# Nanobody design against a Parasutterella phage tail assembly protein

Target sequence: MELVYPLKFGEETITNIEFKRPKQKLIRKLGYPFALKEDGEVRFFPDIVARYISELAALPMSVVDEMDAEDVLSASAEIVSFFGKDRPMVS

Starting nanobody (both chains are numbered sequentially): QVQLVESGGGLVQPGGSLRLSCAASRSISDDYTVGWYRQAPGKERESVASHFYTGNIRYADSVKGRFTISRDNAKNTVYLQMNSLKPEDTAVYYCTTIDIDTGEESWGQGTQVTVSS

Predicted structure:
Amino acid sequence: MELVYPLKFGEETITNIEFKRPKQKLIRKLGYPFALKEDGEVRFFPDIVARYISELAALPMSVVDEMDAEDVLSASAEIVSFFGKDRPMVS
Amino acid sequence: QVQLVESGGGLVQPGGSLRLSCAASRSISDDYTVGWYRQAPGKERESVASHFYTGNIRYADSVKGRFTISRDNAKNTVYLQMNSLKPEDTAVYYCTTIDIDTGEESWGQGTQVTVSS
């Protein structure tokens, strides 16, 4: 995805990030980065999403922590899209 | 909570090589993302190399093709092989770990690398 707000990585400027698809090993370790609310809306878990961004884009957490909210939302949506139509059960 | 100890730093001529080691006080198997940072005098600390829990690896552009991060989980040790060293690589190098479950970071005290004629 293209970043609306570029990131600094040392002297490098990052303008684009690519996510690898998550595999069961990561999902089992971190859990799902989202859940369904009682009304069926998707709720993101920001801390888990940040860890997915870091691992799937190979970005140090110090860099992920500087992402603009607009880009975080776009990244969250792209990461959730890897799960297709899967919806966690609300207990 | 993980204690980290770096070693292998020293003085080396430009074009030389060094191998840094980072020993962990506890298992750093597949539960951790590990990395190396460096800080030169008067500069901010910067990420040099990261070895992610998923097996992905990222290098700073300034070290790509010259530095290689690796880990030996059986020895609880992280390595940084530094080749074709330049004066600009002079810094204190820190080993880091992040527990990806909690986000808890651990840092070593650092090892000095000096690249000079």
């Amino acid at each position: 995805m293209e970043l609306v707000y570029p990131l600094k990585f040392g002297e490098e400027t990052i303008t684009n990030i690519e996510f690898k698809r998550p595999k069961q090993k990561l999902i089992r370790k971190l859990g799902y980065p989202f859940a369904l609310k009682e009304d069926g809306e998707v709720r993101f878990f920001p801390d888990i999403v940040a860890r997915y961004i870091s691992e799937l884009a190979a970005l140090p957490m110090s860099v992920v922590d500087e992402m603009d909210a607009e880009d975080v939302l776009s990244a969250s949506a792209e990461i959730v899209s890897f799960f297709g139509k899967d919806r966690p059960m609300v207990s | 909570q993980v204690q980290l100890v770096e070693s292998g730093g020293g003085l080396v001529q430009p074009g030389g090589s060094l191998r840094l080691s980072c020993a962990a006080s506890r298992s750093i198997s597949d539960d951790y993302t590990v990395g190396w940072y460096r800080q030169a005098p008067g500069k901010e600390r910067e990420s040099v190399a990261s070895h992610f829990y998923t097996g992905n690896i990222r290098y700073a552009d300034s070290v790509k093709g010259r530095f290689t991060i690796s880990r030996d989980n059986a020895k609880n040790t992280v390595y940084l092989q530094m080749n074709s060293l330049k004066p600009e690589d002079t810094a204190v190098y820190y080993c880091t770990t992040i527990d990806i479950d909690t986000g808890e970071e651990s840092w070593g005290q650092g090892t000095q690398v000096t690249v000079s004629s």

All structures and outcomes here are computed predictions, and none has been tested by experiment.

## 1. T54W

The binder's T54, in CDR2, lies against target L26 and E55 and hydrogen-bonds to both the backbone and side chain of E55. With T54W, predicted binding drops. The variant cannot be placed reliably on the target, probably because tryptophan lacks the small hydroxyl that suits E55. The starting design remains the template, the best design so far.

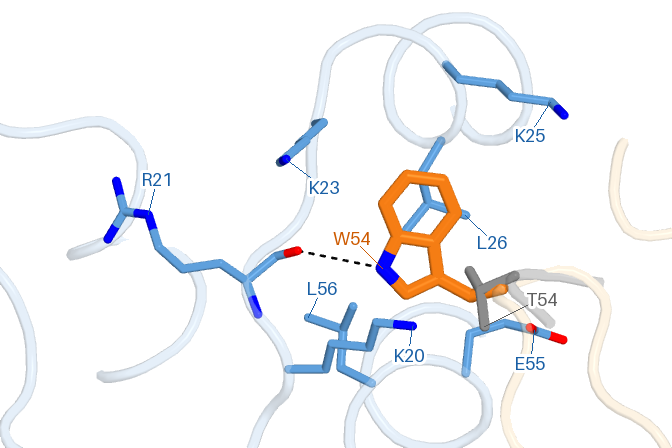
T54W near target L26 and E55, with the old side chain gray, the new one orange and target residues blue. Here and below, any dashes link polar atoms that lie close in one sampled model; the description keeps to bonds found in a majority of the models.

## 2. R58Y + I100L

In CDR2, R58 contacts target F9, A58 and L59 and hydrogen-bonds to the backbone of A57 and A58. In CDR3, I100 touches target K29 and L30, and its backbone bonds to R51. R58Y + I100L is predicted to bind more weakly than the template. Its position is uncertain, and either mutation could be responsible.

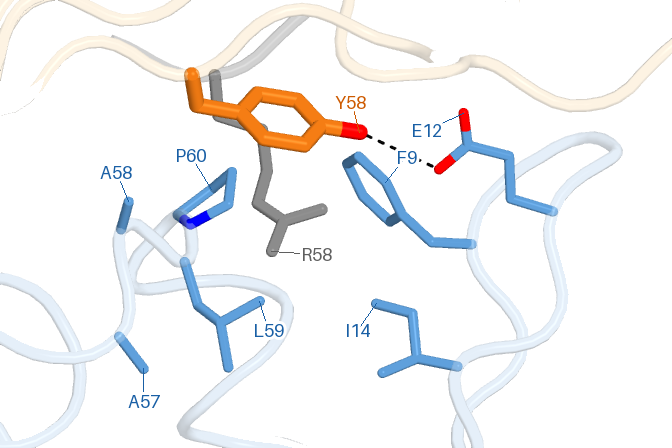
R58Y with target F9, A57, A58 and L59.

## 3. Y53K

The CDR2 residue Y53 rests on target K25, L26 and K29 and hydrogen-bonds to E55 and the K25 backbone. Modelling Y53K suggests much poorer binding. No dependable arrangement emerges. Removing the ring likely sacrifices packing, while the added positive charge would face the target's lysines.

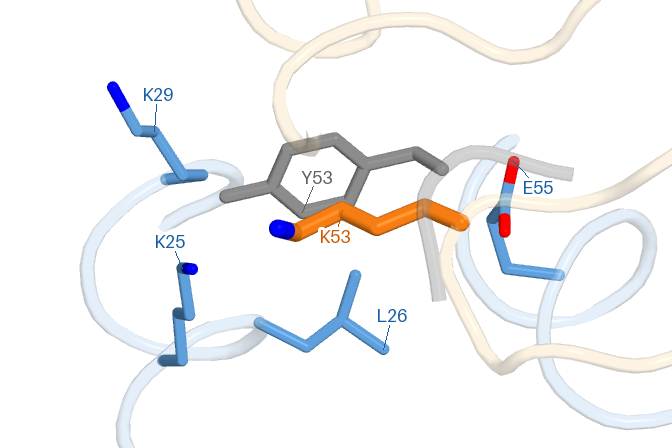
Y53K with target K25, L26, K29 and E55.

## 4. Y53F + N56L

Here Y53 loses only the hydroxyl that bonds to the target's K25 backbone. Nearby N56 touches target K20 and hydrogen-bonds to it and to the E55 backbone. The Y53F + N56L variant is expected to bind much more strongly and becomes the template.

F53 keeps the ring's packing, and the new leucine meets target K20, L56 and A58. Elsewhere, binder S47 and I100 gain contacts, while the D30 salt bridge to target K25 and the T54 bond to the E55 side chain lapse. Burying more nonpolar surface plausibly outweighs these losses, although the mutations' shares cannot be separated.

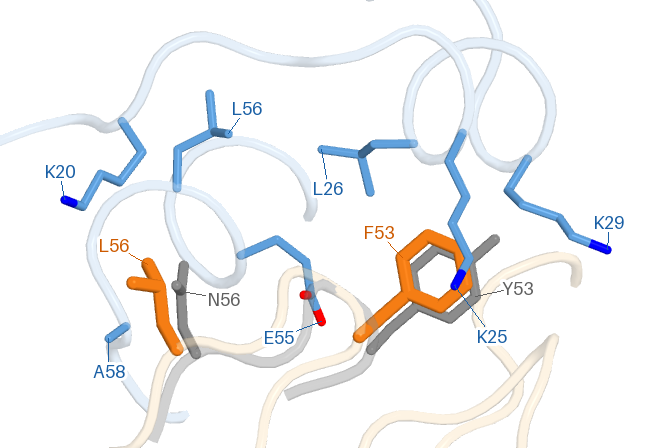
Y53F + N56L with target K20, K25, L26, K29, L56 and A58.

## 5. I98E + D101Q

In CDR3, I98 has no lasting contact with the target, and D101 forms a salt bridge with target K29. Carrying I98E + D101Q, the binder improves in predicted binding and becomes the template.

E98 pairs with target R51 and touches M61, while Q101 lies against K29 and bonds to its backbone. Binder T54 regains its bond to the E55 side chain, though the contacts just gained by S47 and I100 fade. Moving the negative charge toward R51 may help, but neither mutation is tested alone.

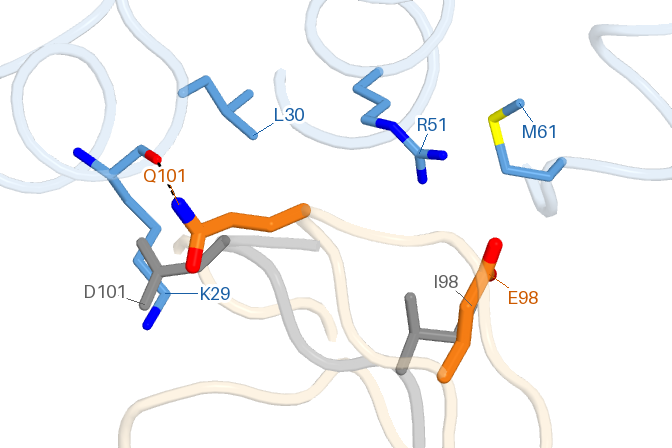
I98E + D101Q with target K29, L30, R51 and M61.

## 6. T54R

Binder T54 again has its full hydrogen bonding to target E55, alongside contact with L26. With T54R, the complex is predicted to be far less stable. The variant finds no clear placement. Arginine could in principle pair with E55, but its long side chain probably cannot reproduce threonine's short-range bonds.

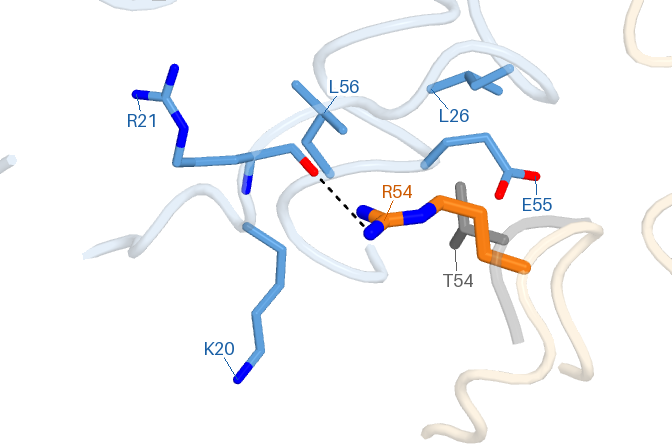
T54R with target K20, L26, E55 and L56.

## 7. I57V + T102S

I57 in CDR2 only grazes target A58, and T102 in CDR3 only grazes target R51. With I57V + T102S, predicted binding holds about steady, and the template is kept. V57 remains marginal and S102 makes no persistent contact, so trimming these peripheral side chains seems to cost little.

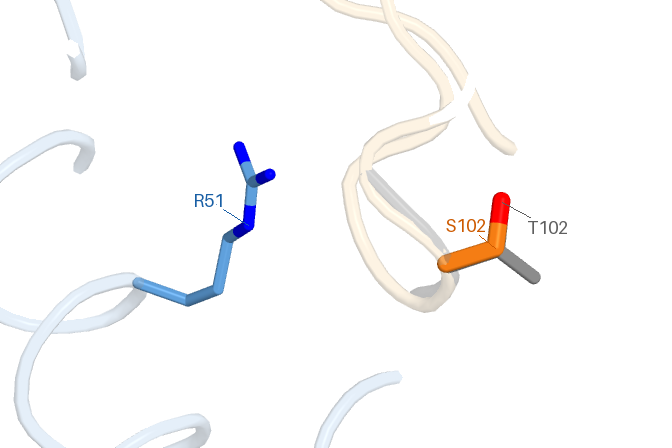
T102S with target R51.

## 8. F53Y + R58Y

Binder F53 covers target K25, L26 and K29, while R58 touches target F9 and A58 and bonds to the A57 and A58 backbone. F53Y + R58Y is predicted to bind far more weakly than the template.

Y53 recovers its bond to the K25 backbone. Y58 touches F9 and bonds to E12, but gives up arginine's backbone bonds. That loss is a likely cause, although the restored hydroxyl at 53 may also matter.

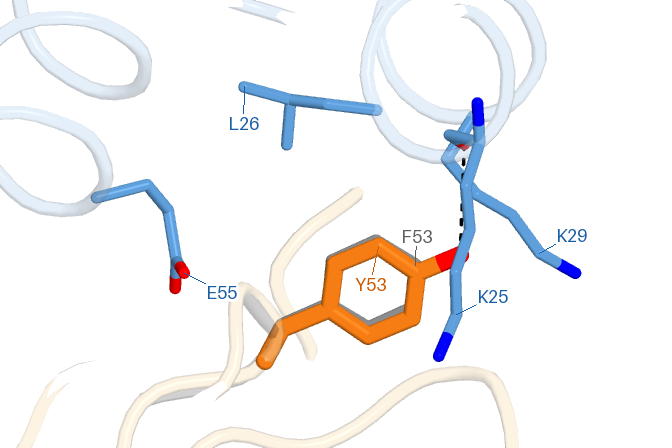
F53Y with target K25, L26, K29 and E55.

## 9. F52W + R58P

F52, in CDR2, nestles among target S54, E55, A58, L59 and P60, and binder R58 holds the neighboring backbone. Modelling F52W + R58P suggests much poorer binding. The binder's location becomes uncertain. Tryptophan may fit the site badly, and proline cannot donate hydrogen bonds and may distort the binder's strand.

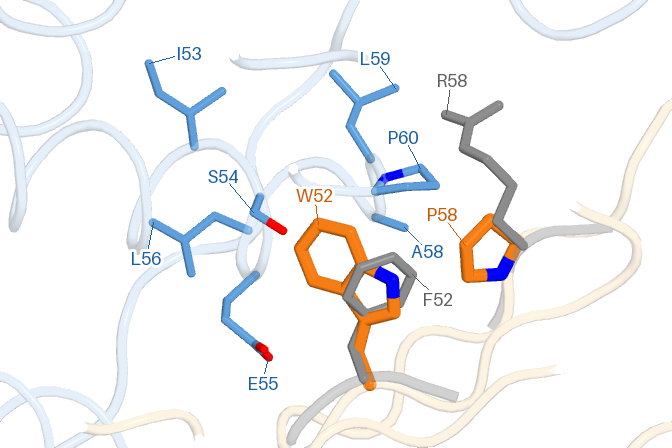
F52W + R58P laid onto the template's pose, with target S54, E55, A58, L59 and P60.

## 10. R58V + Q101R

Binder R58 bonds to the backbone of target A57 and A58, and Q101 to that of target K29. The R58V + Q101R variant is expected to bind much more weakly.

V58 touches only F9. R101 still lies against K29, but trades the bond there for one from its own backbone to R51. Both the lost hydrogen bonds and the positive charge beside K29 could contribute.

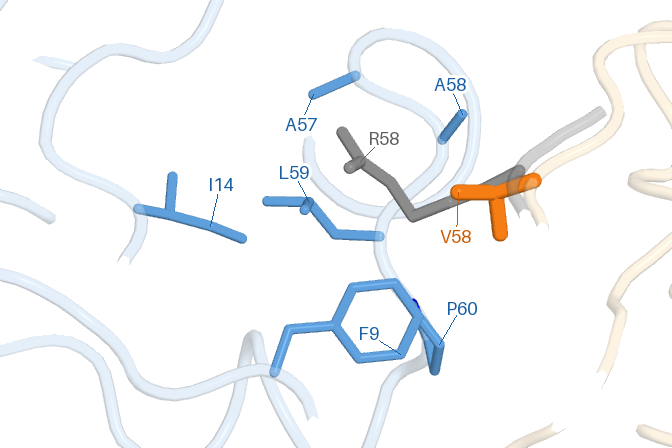
R58V with target F9, A57, A58 and L59.

## 11. T54Y + R58Y

Binder T54 and R58 both hydrogen-bond to the target's backbone, at E55 and at A57 and A58 respectively. Carrying T54Y + R58Y, the binder is severely impaired in predicted binding.

Y54 spreads over target K20, P22, L26, E55 and L56 and bonds to the R21 and K23 backbone. Y58 reaches target E12 and P60. A large residue can therefore fit at 54, but the new contacts apparently fail to replace the original side-chain hydrogen bonds.

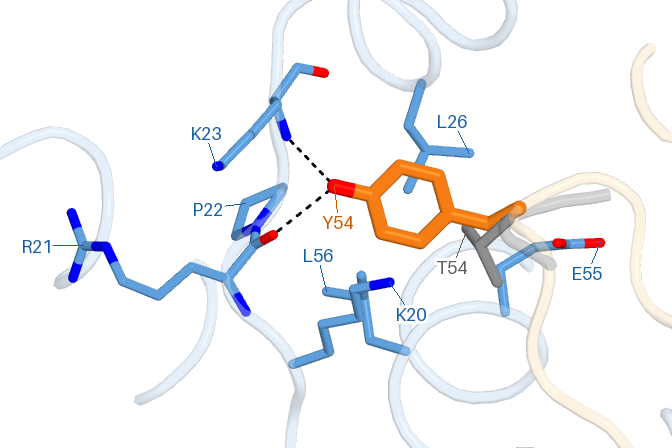
T54Y with target K20, R21, P22, K23, L26, E55 and L56.

## 12. F53E + T54N

Binder F53 sits on target K25, L26 and K29, and T54 grips target E55. With F53E + T54N, the modelled complex is much less stable. No reliable pose is found. Glutamate might seem a match for the lysines, but it removes the ring, and asparagine may not mimic threonine's hydroxyl.

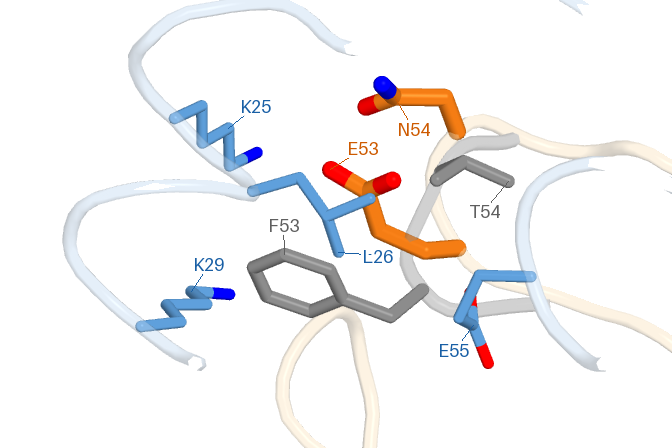
F53E + T54N with target K25, L26, K29 and E55.

## 13. F52I

The ring of binder F52 contacts target S54, E55, A58, L59 and P60. With F52I alone, predicted binding falls sharply. The variant has no well-defined position. Isoleucine is also hydrophobic, so the site appears to need phenylalanine's flat shape and reach.

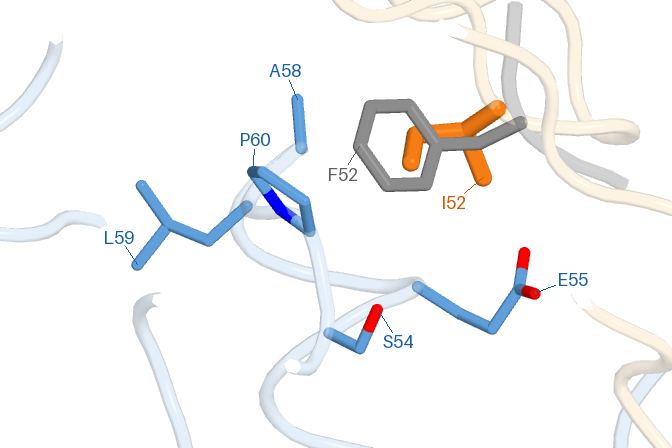
F52I with target S54, E55, A58, L59 and P60.

## 14. F52P + R58M

Binder F52 and R58 both engage the target loop around A58. F52P + R58M is predicted to bind far more weakly than the template. Its placement is again doubtful. Proline removes the ring, and methionine keeps much of arginine's length without its hydrogen-bond donors, so either could explain the result.

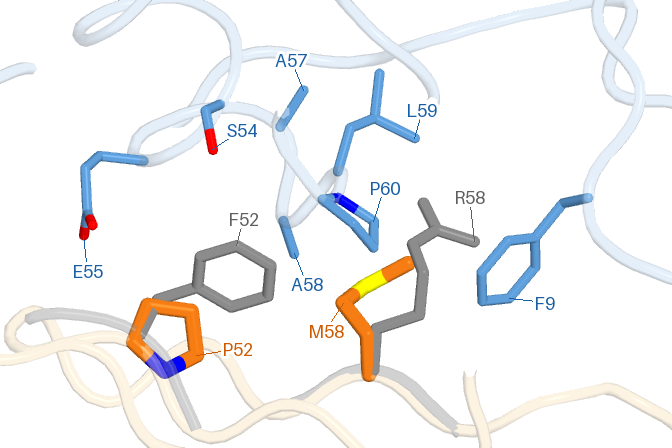
F52P + R58M laid onto the template's pose, with target F9, E55, A57, A58, L59 and P60.

## 15. G103P

G103, in CDR3, makes only glancing contact with target R51. Modelling G103P suggests poorer binding. P103 is just as marginal, so the contacts do not explain the decline. Proline may restrict a loop shape that glycine allows.

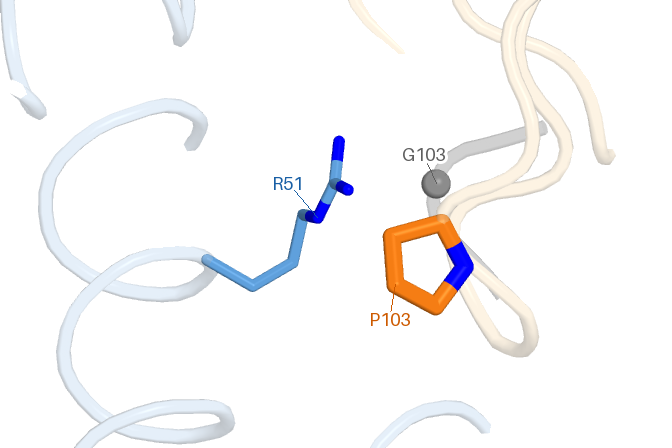
G103P with target R51.

## 16. S50K

S50, in CDR2, scarcely reaches target P60. The S50K variant is expected to bind more strongly and becomes the template. K50 now rests against P60, suggesting that lysine's long hydrocarbon stem supplies packing that serine is too short to provide.

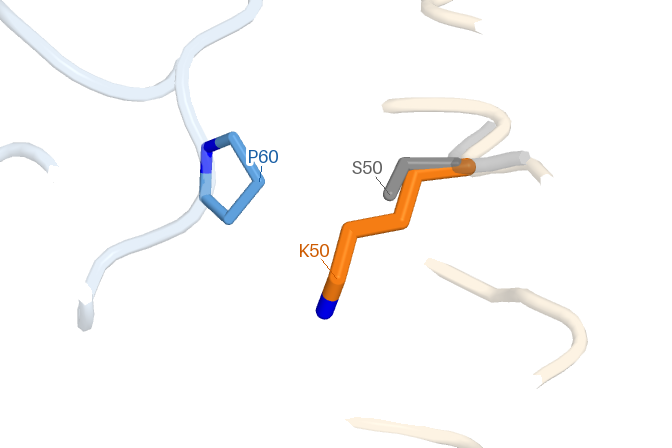
S50K with target P60.

## 17. R58I

In this template, binder R58 forms a salt bridge with target E12, besides touching F9 and A58 and bonding to the A57 and A58 backbone. Carrying R58I, the binder is greatly impaired in predicted binding. It cannot be placed with confidence. This single mutation supports the inference that arginine's polar tip matters and that a hydrophobic side chain cannot stand in for it.

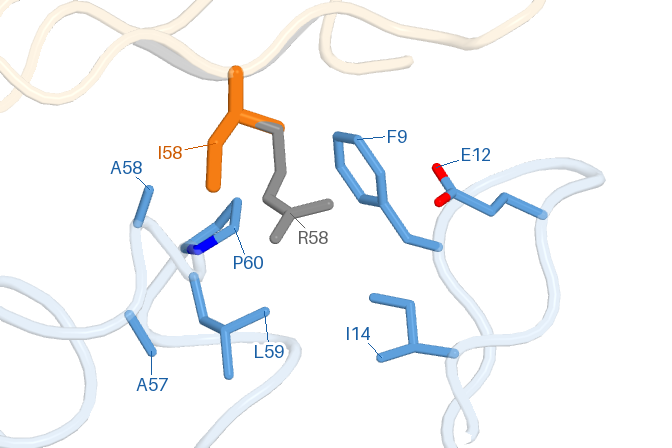
R58I laid onto the template's pose, with target F9, E12, A57, A58 and L59.

## The final design

The best design is variant 16, which carries S50K + Y53F + N56L + I98E + D101Q. It is predicted to bind far better than the starting nanobody, with a confidently modelled interface.

Final sequence: QVQLVESGGGLVQPGGSLRLSCAASRSISDDYTVGWYRQAPGKERESVAKHFFTGLIRYADSVKGRFTISRDNAKNTVYLQMNSLKPEDTAVYYCTTEDIQTGEESWGQGTQVTVSS

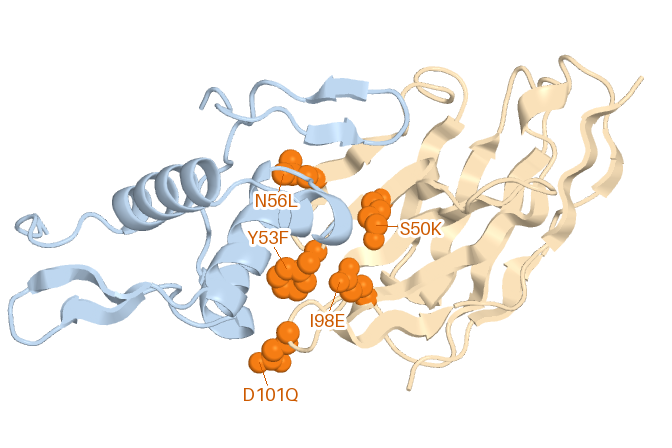
The final complex, with the target pale blue, the binder pale orange and the mutated side chains as orange spheres.

## What the target wants from a binder

The predictions favor an interface built on CDR2. Binder position 52 suits phenylalanine against target S54, E55 and A58 to P60, and position 53 an aromatic ring over K25, L26 and K29. Position 54 favors threonine for hydrogen bonding to target E55, and position 58 arginine for the target's A57 and A58 backbone and E12.

Around this core, the predictions favor binder K50 against target P60, and F53 together with a leucine at 56 that meets target K20, L56 and A58. In CDR3 they favor E98 together with Q101, facing target R51 and K29. Binder D30 and D31 complement target K25 and K29.

They argue against replacing binder F52, T54 or R58, placing a charge at 53, or putting proline at 103. Extra contacts offer no assurance of better predicted binding when they displace well-placed hydrogen bonds.